The target was a BFN domain-containing protein from Spirochaetota. Its binding site combined a largely hydrophobic patch, formed by helices and neighbouring strands, with a polar edge rich in acidic residues. The starting binder was a 70-residue minibinder with two helices joined by a loop.

Target sequence: MILNFTDVYYDKVEDVPLAVLIDDIKKCYYYPISYSIAEDLISASLGENDFDLPLKDIIRDLVTYSNAQVLSLSLIDGTDGKCSGRFLVRYHDQVKEYTMVPDQLILFSILFEIPIFVEKPSLVGLMSADSYYAQSIFDCNTLN

Starting binder: SRRRRRRRRRLRSRIRRIMAFIEFAEELFRDFFPGVPPSKQEDIARRFAGGIPALLEKVDELKEELKALQ

Folding the sequences together gives this model.
Amino acid sequence: MILNFTDVYYDKVEDVPLAVLIDDIKKCYYYPISYSIAEDLISASLGENDFDLPLKDIIRDLVTYSNAQVLSLSLIDGTDGKCSGRFLVRYHDQVKEYTMVPDQLILFSILFEIPIFVEKPSLVGLMSADSYYAQSIFDCNTLN
Amino acid sequence: SRRRRRRRRRLRSRIRRIMAFIEFAEELFRDFFPGVPPSKQEDIARRFAGGIPALLEKVDELKEELKALQ
């Protein structure tokens, strides 16, 4: 499954921001995120330089100028029932793997303009819009 | 109050996220900076040297705000 970030919604009932991810057939999925990441994702979508991300452009330049290539961004099944983000980068003849928290992975999807890969959606806490808590979706301002 | 507990939780989460991001950025710098061409190294190094302390200063500000909410 290949997903792209499109928006941030807010679930007023559960008091939780949601990243809105869309697949190649336009089906929507929701992923709960922290407020901190939600602010960063909104700022990044508006093209604003935020104090909280002073290093994002530097990281992109660091990878680009070193002639590294981002291979993939993945949500993977983590240990102890927690989801993890996997960031794979080719550097010279090596493939380097970095692990990050999932909501940070979504931010990096925007930074590198690369979709998020998910092999097993049910194991990583990805919620289909059809199977999500209908009350919370209809009660928040997600129906713009 | 509930509002104060929520604010404290959000501040702690933001501090943790910033510290995790610094650690990750330093790991990437260590791994990829040797491959940066000499003509770009001064600019990249200067931006990292300025960016990390700026984030740490923000963390200190958030920690002081957290103390005020005790």
């Amino acid at each position: 499954m290949i997903l792209n970030f499109t928006d941030v919604y807010y679930d007023k009932v559960e008091d939780v921001p949601l990243a809105v991810l869309i697949d190649d057939i336009k089906k929507c999925y929701y992923y709960p995120i922290s407020y901190s990441i939600a602010e960063d994702l909104i700022s990044a979508s508006l093209g604003e330089n935020d104090f909280d991300l002073p290093l994002k452009d530097i990281i992109r330049d660091l990878v680009t100028y070193s002639n590294a290539q981002v291979l993939s961004l993945s949500l993977i099944d983590g240990t102890d029932g927690k989801c993890s983000g996997r960031f794979l980068v080719r550097y010279h003849d090596q493939v380097k793997e970095y692990t990050m928290v999932p909501d940070q992975l979504i931010l990096f999807s925007i930074l590198f303009e690369i979709p998020i890969f998910v092999e097993k959606p049910s194991l990583v806490g990805l919620m289909s819009a059809d199977s999500y808590y209908a009350q919370s979706i209809f009660d928040c301002n997600t129906l713009n | 109050s509930r509002r104060r507990r929520r604010r404290r939780r959000r501040l702690r989460s933001r501090i943790r996220r910033i510290m995790a991001f610094i650690e990750f950025a330093e790991e990437l710098f260590r791994d990829f900076f040797p491959g940066v061409p000499p003509s770009k190294q001064e600019d990249i190094a200067r931006r990292f040297a300025g960016g990390i302390p700026a984030l740490l200063e923000k963390v200190d500000e958030l920690k002081e705000e957290l103390k005020a909410l005790q």

All structures were computed, and every change in binding described here came from a model's assessment of the predicted interface, with nothing measured.

At the start, the binder's first helix laid F21, F24, L28 and F32 across a target surface that included L55, I59, L62, F87, Y98 and F108, while its N-terminal arginines reached the target's D15, E39, D40 and D52. The binder's loop and second helix lay along the target's I58, D61 and Y65. Each candidate was made from, and compared with, the best design up to that point, called the working design.

The first candidate combined F32L and L55M. The binder's F32, late in the first helix, had lain against the target's L62, A68, V89, Y91, K96 and Y98, and its L55, in the second helix, against the target's D52, P54 and L55. The pair was predicted to be beneficial and became the working design. L32 kept the target's L62, A68 and Y91 and added V63, while M55 touched only the target's L55. The binder's L28 also reached the target's L62, so a smaller residue at 32 may have let the helix seat more closely, although the two substitutions were not separated.

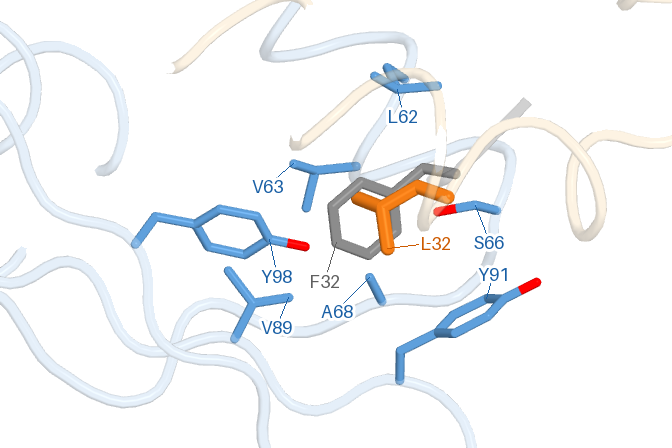
F32L beside the target's L62, V63, A68 and Y91, with the old side chain in gray, the new one in orange and target residues in blue. Throughout, dashed lines are the polar contacts of just the one model drawn; the description keeps to bonds found in a majority of the models.

Next came L32I and K40F. L32 had occupied the pocket by the target's L62, V63, A68 and Y91, and K40, in the second helix, had rested on the target's Y65. The predicted effect was neutral, so the working design stood. I32 exchanged the target's A68 for S66, and F40 stayed on Y65. The pocket apparently accepted either aliphatic shape, and an aromatic ring at 40 offered no evident advantage over the lysine chain.

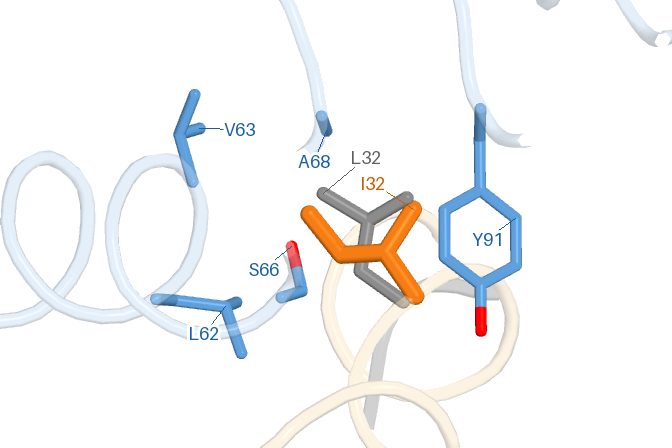
L32I among the target's L62, V63, S66, A68 and Y91.

A20N was paired with M55L, changing a first-helix alanine that grazed the target's V101 and the methionine that met the target's L55. This candidate was also predicted to be neutral and was not kept. N20 remained marginal, and the restored leucine touched the target's P54 and L55. Since leucine and methionine looked interchangeable here, the earlier gain more probably came from F32L.

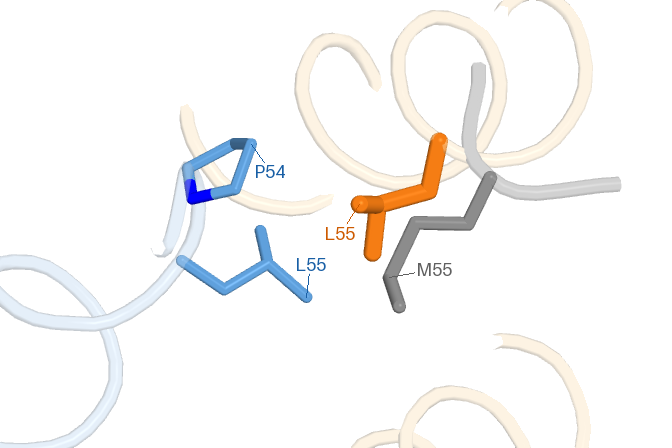
The binder's M55L next to the target's P54 and L55.

P37M and K40T replaced a loop proline and the nearby lysine, both of which had leaned on the target's Y65. Together they were predicted to be deleterious and were dropped. M37 still touched Y65 and formed a backbone hydrogen bond with it, but T40 hardly reached the ring and the binder's I44 lost it. Thinner cover of the tyrosine may have contributed, as may the loss of a proline that stiffened the loop.

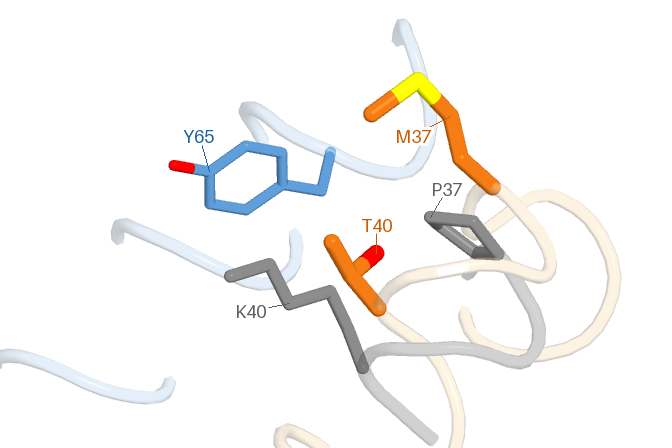
P37M and K40T around the target's Y65.

Another candidate carried L28D, F33I, K40F and R47T. In the first helix, L28 had contacted the target's L62 and Y98, and F33 had brushed L62. In the second, K40 had met the target's Y65, and R47 had lain on I58 while forming a salt bridge with D61. The set was predicted to be strongly deleterious and was discarded. The model could not place this binder reliably, so no new contacts could be read. Burying an aspartate at 28 in a hydrophobic patch was a plausible cause, as was removing the salt bridge at 47, but neither was tested alone.

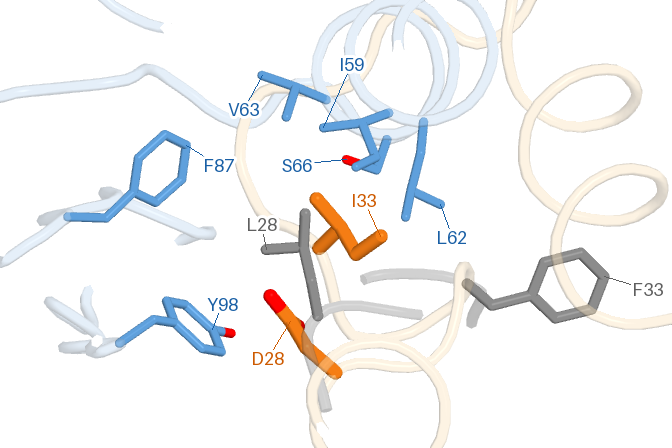
L28D and F33I, overlaid on the working design's pose, near the target's I59, L62, F87 and Y98.

S13E, R14K, R17E and F21I altered one stretch of the first helix. S13 and R14 had no stable partners in the working design, R17 had touched the target's S34 and paired with D103, and F21 had sat against the target's L55, I59 and F108. The combination was predicted to be beneficial and was carried forward. E13 met the target's S34 and hydrogen-bonded to the backbone of Y35, and K14 touched S36 and formed a salt bridge with D40. E17 hydrogen-bonded to S36 and touched I37, despite lying near the like-charged D40. I21 settled against the target's P54 and L55, and the binder's A25 reached I59. Better polar pairing and less bulk at 21 could both have helped, and the credit could not be divided.

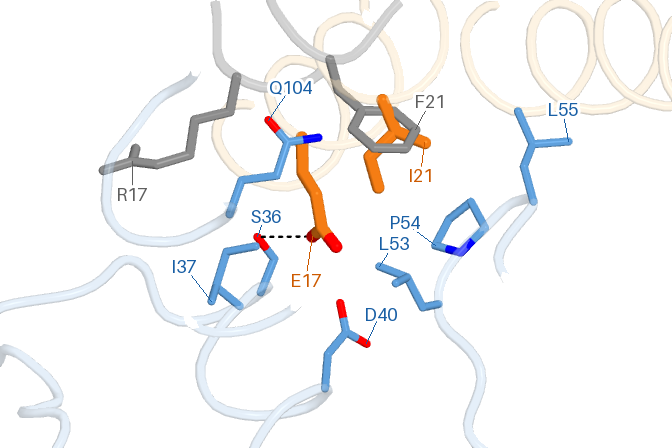
R17E and F21I with the target's S36, I37, D40, P54 and L55.

L32Y and F33I changed the leucine in the target's L62, V63, A68 and Y91 pocket and the phenylalanine at the fringe of L62. The prediction for this pair was deleterious, and it was set aside. Y32 reached the target's V89 and hydrogen-bonded to Y98, and I33 made firmer contact with L62. However, position 32 lost the target's V63, and the binder's L28 lost L62. The larger ring may have propped the helix away from the patch despite its added contacts.

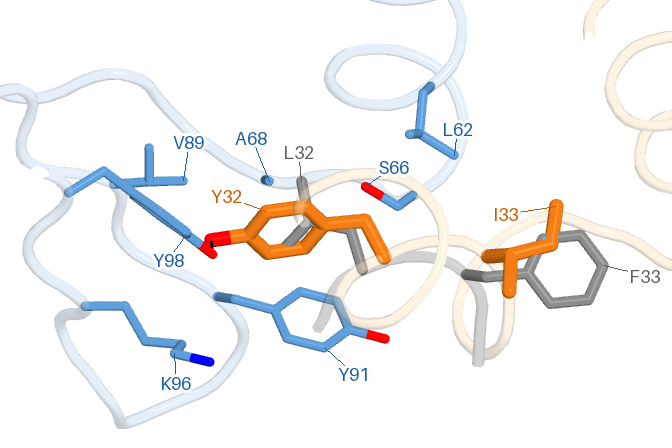
L32Y and F33I by the target's L62, A68, V89, Y91 and Y98.

L32Y was then combined with K14R, replacing the same pocket leucine and the lysine that touched the target's S36 and paired with D40. Again the change was predicted to be deleterious and was not adopted. R14 kept the salt bridge and added a hydrogen bond to S36, and Y32 sat as before, but the binder's E13 lost the target's S34 and Y35. Tyrosine was common to both candidates, which strengthened the suspicion that a ring fitted poorly at 32.

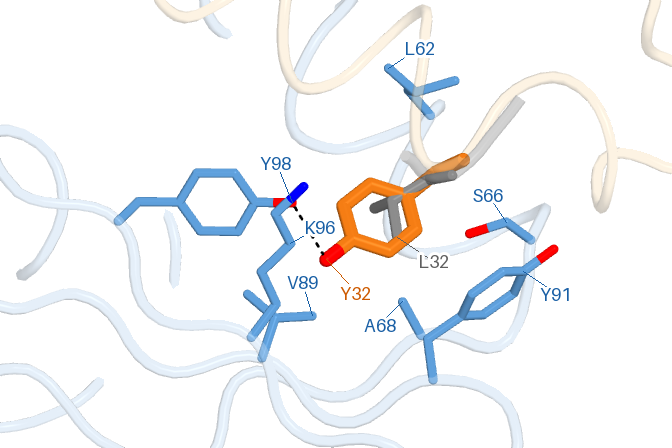
L32Y amid the target's L62, A68, V89, Y91, K96 and Y98.

E13D and E27D shortened two first-helix glutamates, the former engaged with the target's S34 and the Y35 backbone, the latter resting on Y98. Their effect was predicted to be neutral, leaving the working design unchanged. D13 kept S34 but gave up the hydrogen bond, and D27 still touched Y98. That particular hydrogen bond therefore seemed dispensable.

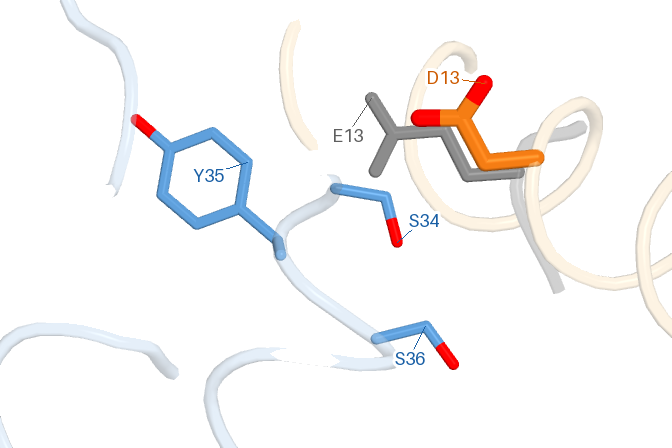
E13D near the target's S34, Y35 and S36.

R9A was tried with F33L. R9, early in the first helix, had formed a salt bridge with the target's D15 and a hydrogen bond to its backbone, whereas F33 only skimmed L62. This candidate was predicted to be neutral and was not retained. A9 had no stable partner and L33 stayed peripheral. The lost salt bridge was probably worth little because water competes well for charges at an interface's edge.

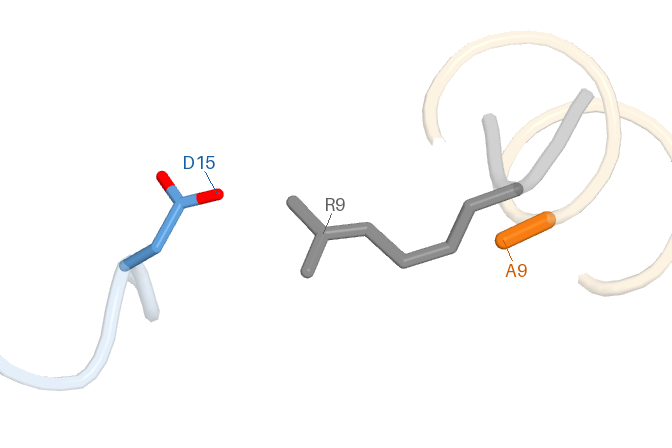
R9A opposite the target's D15.

R10K and V36Y changed a first-helix arginine lying on the target's Y35 and a loop valine touching Y65 and S66. A neutral prediction left the working design in place. K10 kept Y35, paired with the target's E39 and hydrogen-bonded to the backbone of L143 and N144. Y36 met the target's L62 and Y65, while the binder's K40 and I44 both lost Y65. Gains and losses may have cancelled, with the new tyrosine taking over some cover of Y65.

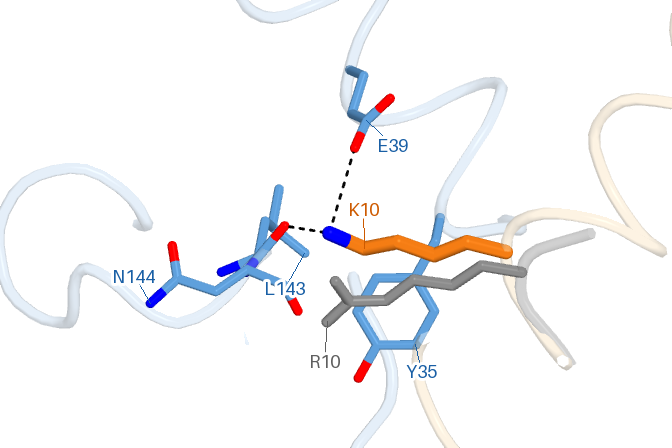
R10K with the target's Y35, E39, L143 and N144.

R9A returned alongside P34I, replacing the arginine bound to the target's D15 and a proline near the end of the first helix that was just within reach of Y91. These too were predicted to be neutral, and neither was kept. A9 again made no lasting contact, and I34 was as marginal as the proline, supporting the view that neither side chain carried much of the interface.

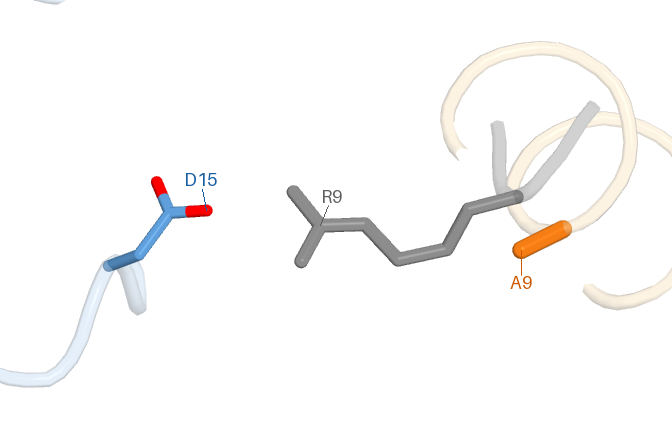
R9A and the target's D15.

K14R, E17R, F29L and L32F were made together in the first helix. K14 had engaged the target's S36 and D40, E17 had met S36 and I37, F29 had grazed L62, and L32 had filled its pocket. The group was predicted to be deleterious and was rejected. R14 paired with the target's D40 and D52, and L29 touched L62, but R17 kept only I37. F32 regained its original partners at the expense of V63, and the binder's L28 and F24 lost the target's L62 and I59, respectively. This resembled the pattern with tyrosine at 32, although the missing hydrogen bond at 17 or the recurring K14R could also have mattered.

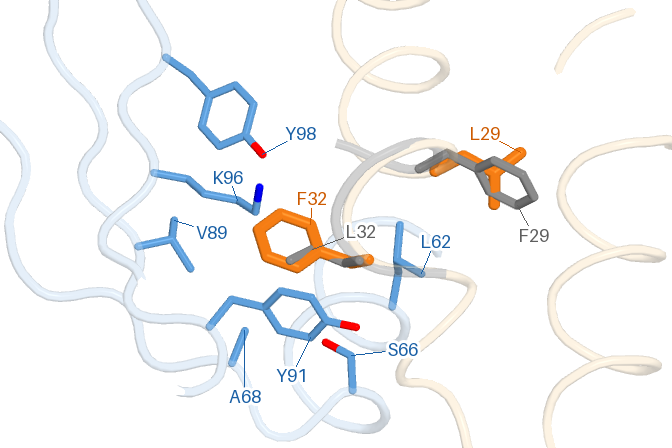
L32F and F29L against the target's L62, A68, V89, Y91 and Y98.

In another candidate, E13F replaced the glutamate at the target's S34 and Y35, and I44Q the second-helix isoleucine on the target's D61 and Y65. The two were predicted to be deleterious and went no further. F13 found no stable partner, Q44 kept only Y65, and the binder's F48 lost the target's L62. A ring probably suited the polar edge poorly, and an amide may have weakened the hydrophobic face of the second helix. Either could have accounted for the result.

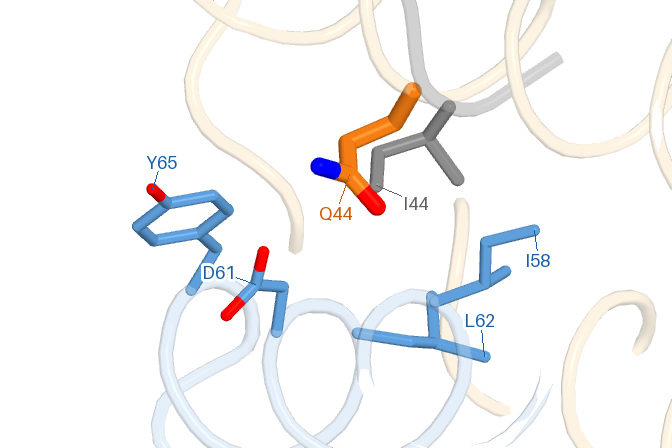
I44Q beside the target's I58, D61, L62 and Y65.

P34A and G35R altered the end of the first helix, where P34 had brushed the target's Y91 and the backbone of G35 had hydrogen-bonded to it. The outcome was predicted to be neutral, and the working design remained. A34 had no stable contact, and R35 traded the hydrogen bond for contacts with the target's S66 and H92, apparently an even exchange.

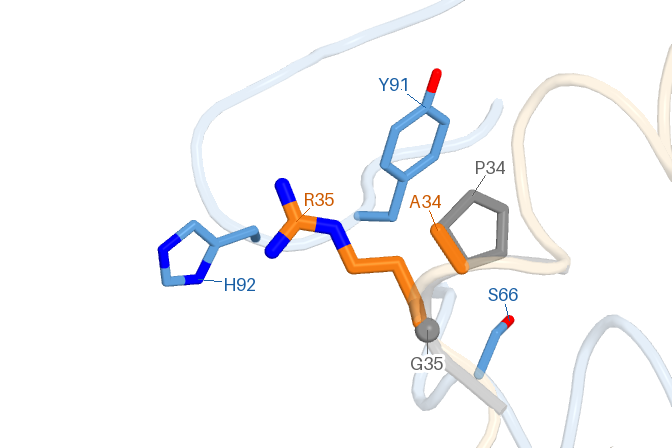
G35R and P34A near the target's S66, Y91 and H92.

I44L and G51E both lay in the second helix, where I44 had touched the target's D61 and Y65 and G51 had scarcely reached the target's L55. This pair was predicted to be beneficial and formed the new working design. L44 shifted onto the target's I58 and L62, giving a hydrophobic side chain more fitting partners. E51 lay along the target's L55 and I58, presumably through its methylene groups. Replacing glycine may also have steadied the helix, but neither substitution was isolated.

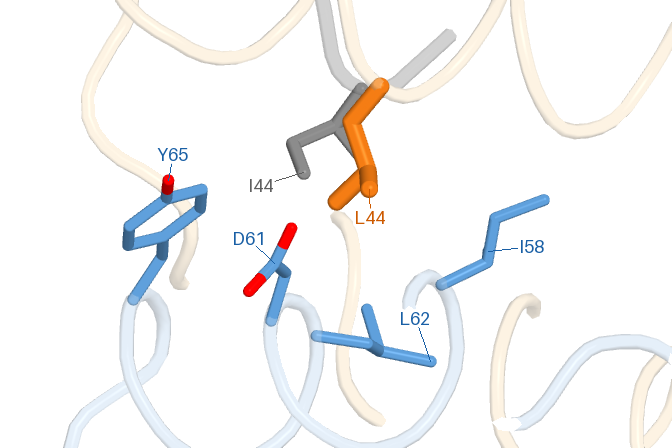
I44L among the target's I58, D61, L62 and Y65.

I21T and P37R replaced the isoleucine then lying against the target's P54 and F108 and the loop proline on Y65. They were predicted to be deleterious and were left out. T21 touched the target's P54 and L55 and hydrogen-bonded to Q104 but no longer met F108, and the binder's K14 and E17 lost hydrogen bonds to the target's S36 and S34, respectively. R37, like M37 earlier, touched Y65 and bonded to its backbone. Threonine may have been too polar for this spot, and the loop may again have missed its proline.

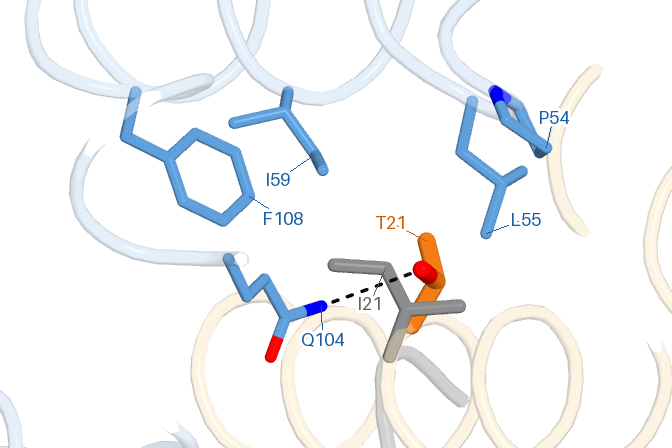
I21T with the target's P54, L55, I59, Q104 and F108.

M19E and E27A changed a first-helix methionine with no stable target contact and the glutamate on the target's Y98. The candidate was predicted to be neutral and was not taken forward. E19 likewise had no partner, and A27 still touched Y98, suggesting that this contact needed neither a charge nor a long side chain.

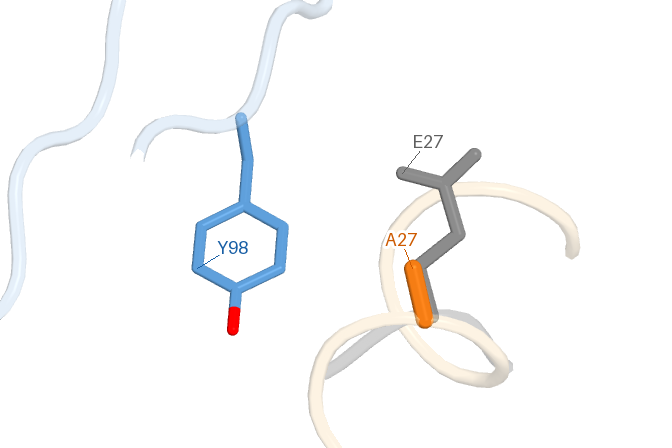
E27A against the target's Y98.

K40L and E61D, both in the second helix, replaced the lysine on the target's Y65 and a glutamate with no lasting target contact. No net change was predicted, so the working design was kept. L40 rested on Y65, and the binder's D61 stayed clear of the interface. Lysine, phenylalanine and leucine had all served at 40, probably because each offered enough nonpolar surface to the ring.

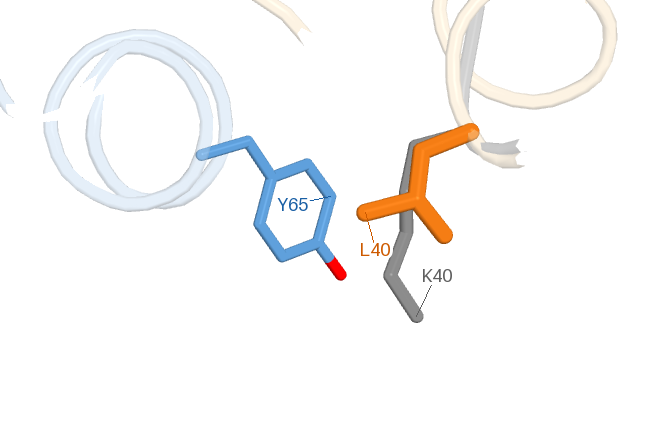
K40L next to the target's Y65.

The best design overall carried S13E, R14K, R17E, F21I, F32L, I44L, G51E and L55M. Together these were predicted to be strongly beneficial relative to the start, and the interface was modelled with confidence.

Final binder: SRRRRRRRRRLREKIREIMAIIEFAEELFRDLFPGVPPSKQEDLARRFAGEIPAMLEKVDELKEELKALQ

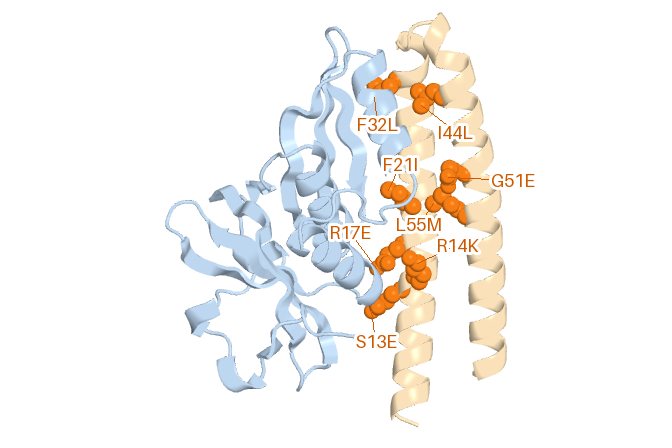
The final complex, with the target in pale blue, the binder in pale orange and side chains that differ from the start as orange spheres.

The predictions favored a continuous hydrophobic face of moderate bulk. On the binder's first helix, this meant I21 at the target's P54 and F108, the never-substituted F24 among I59, F87, Y98, M100 and F108, L28 on L62 and Y98, and leucine or isoleucine at 32 beside V63. On the second helix, they favored L44 and E51, introduced together along the target's L55, I58 and L62, with F48 and the R47 salt bridge to the target's D61 retained. The target's Y65 was best served by a proline at binder position 37 and a side chain at 40 long enough to reach it. At the polar edge around the target's S34 and S36, the preferred set was an acidic residue at 13, lysine at 14 and glutamate at 17, while binder positions 9, 19, 20, 27 and 34 appeared permissive.

The predictions disfavored candidates with an aromatic ring at 32 or 13, a polar residue at 21 or 44, or no proline at 37, and most strongly the one that combined an aspartate at 28 with the loss of R47. Each of these came with other substitutions, so the individual cautions remained inferences, the best supported being the one against a ring at 32.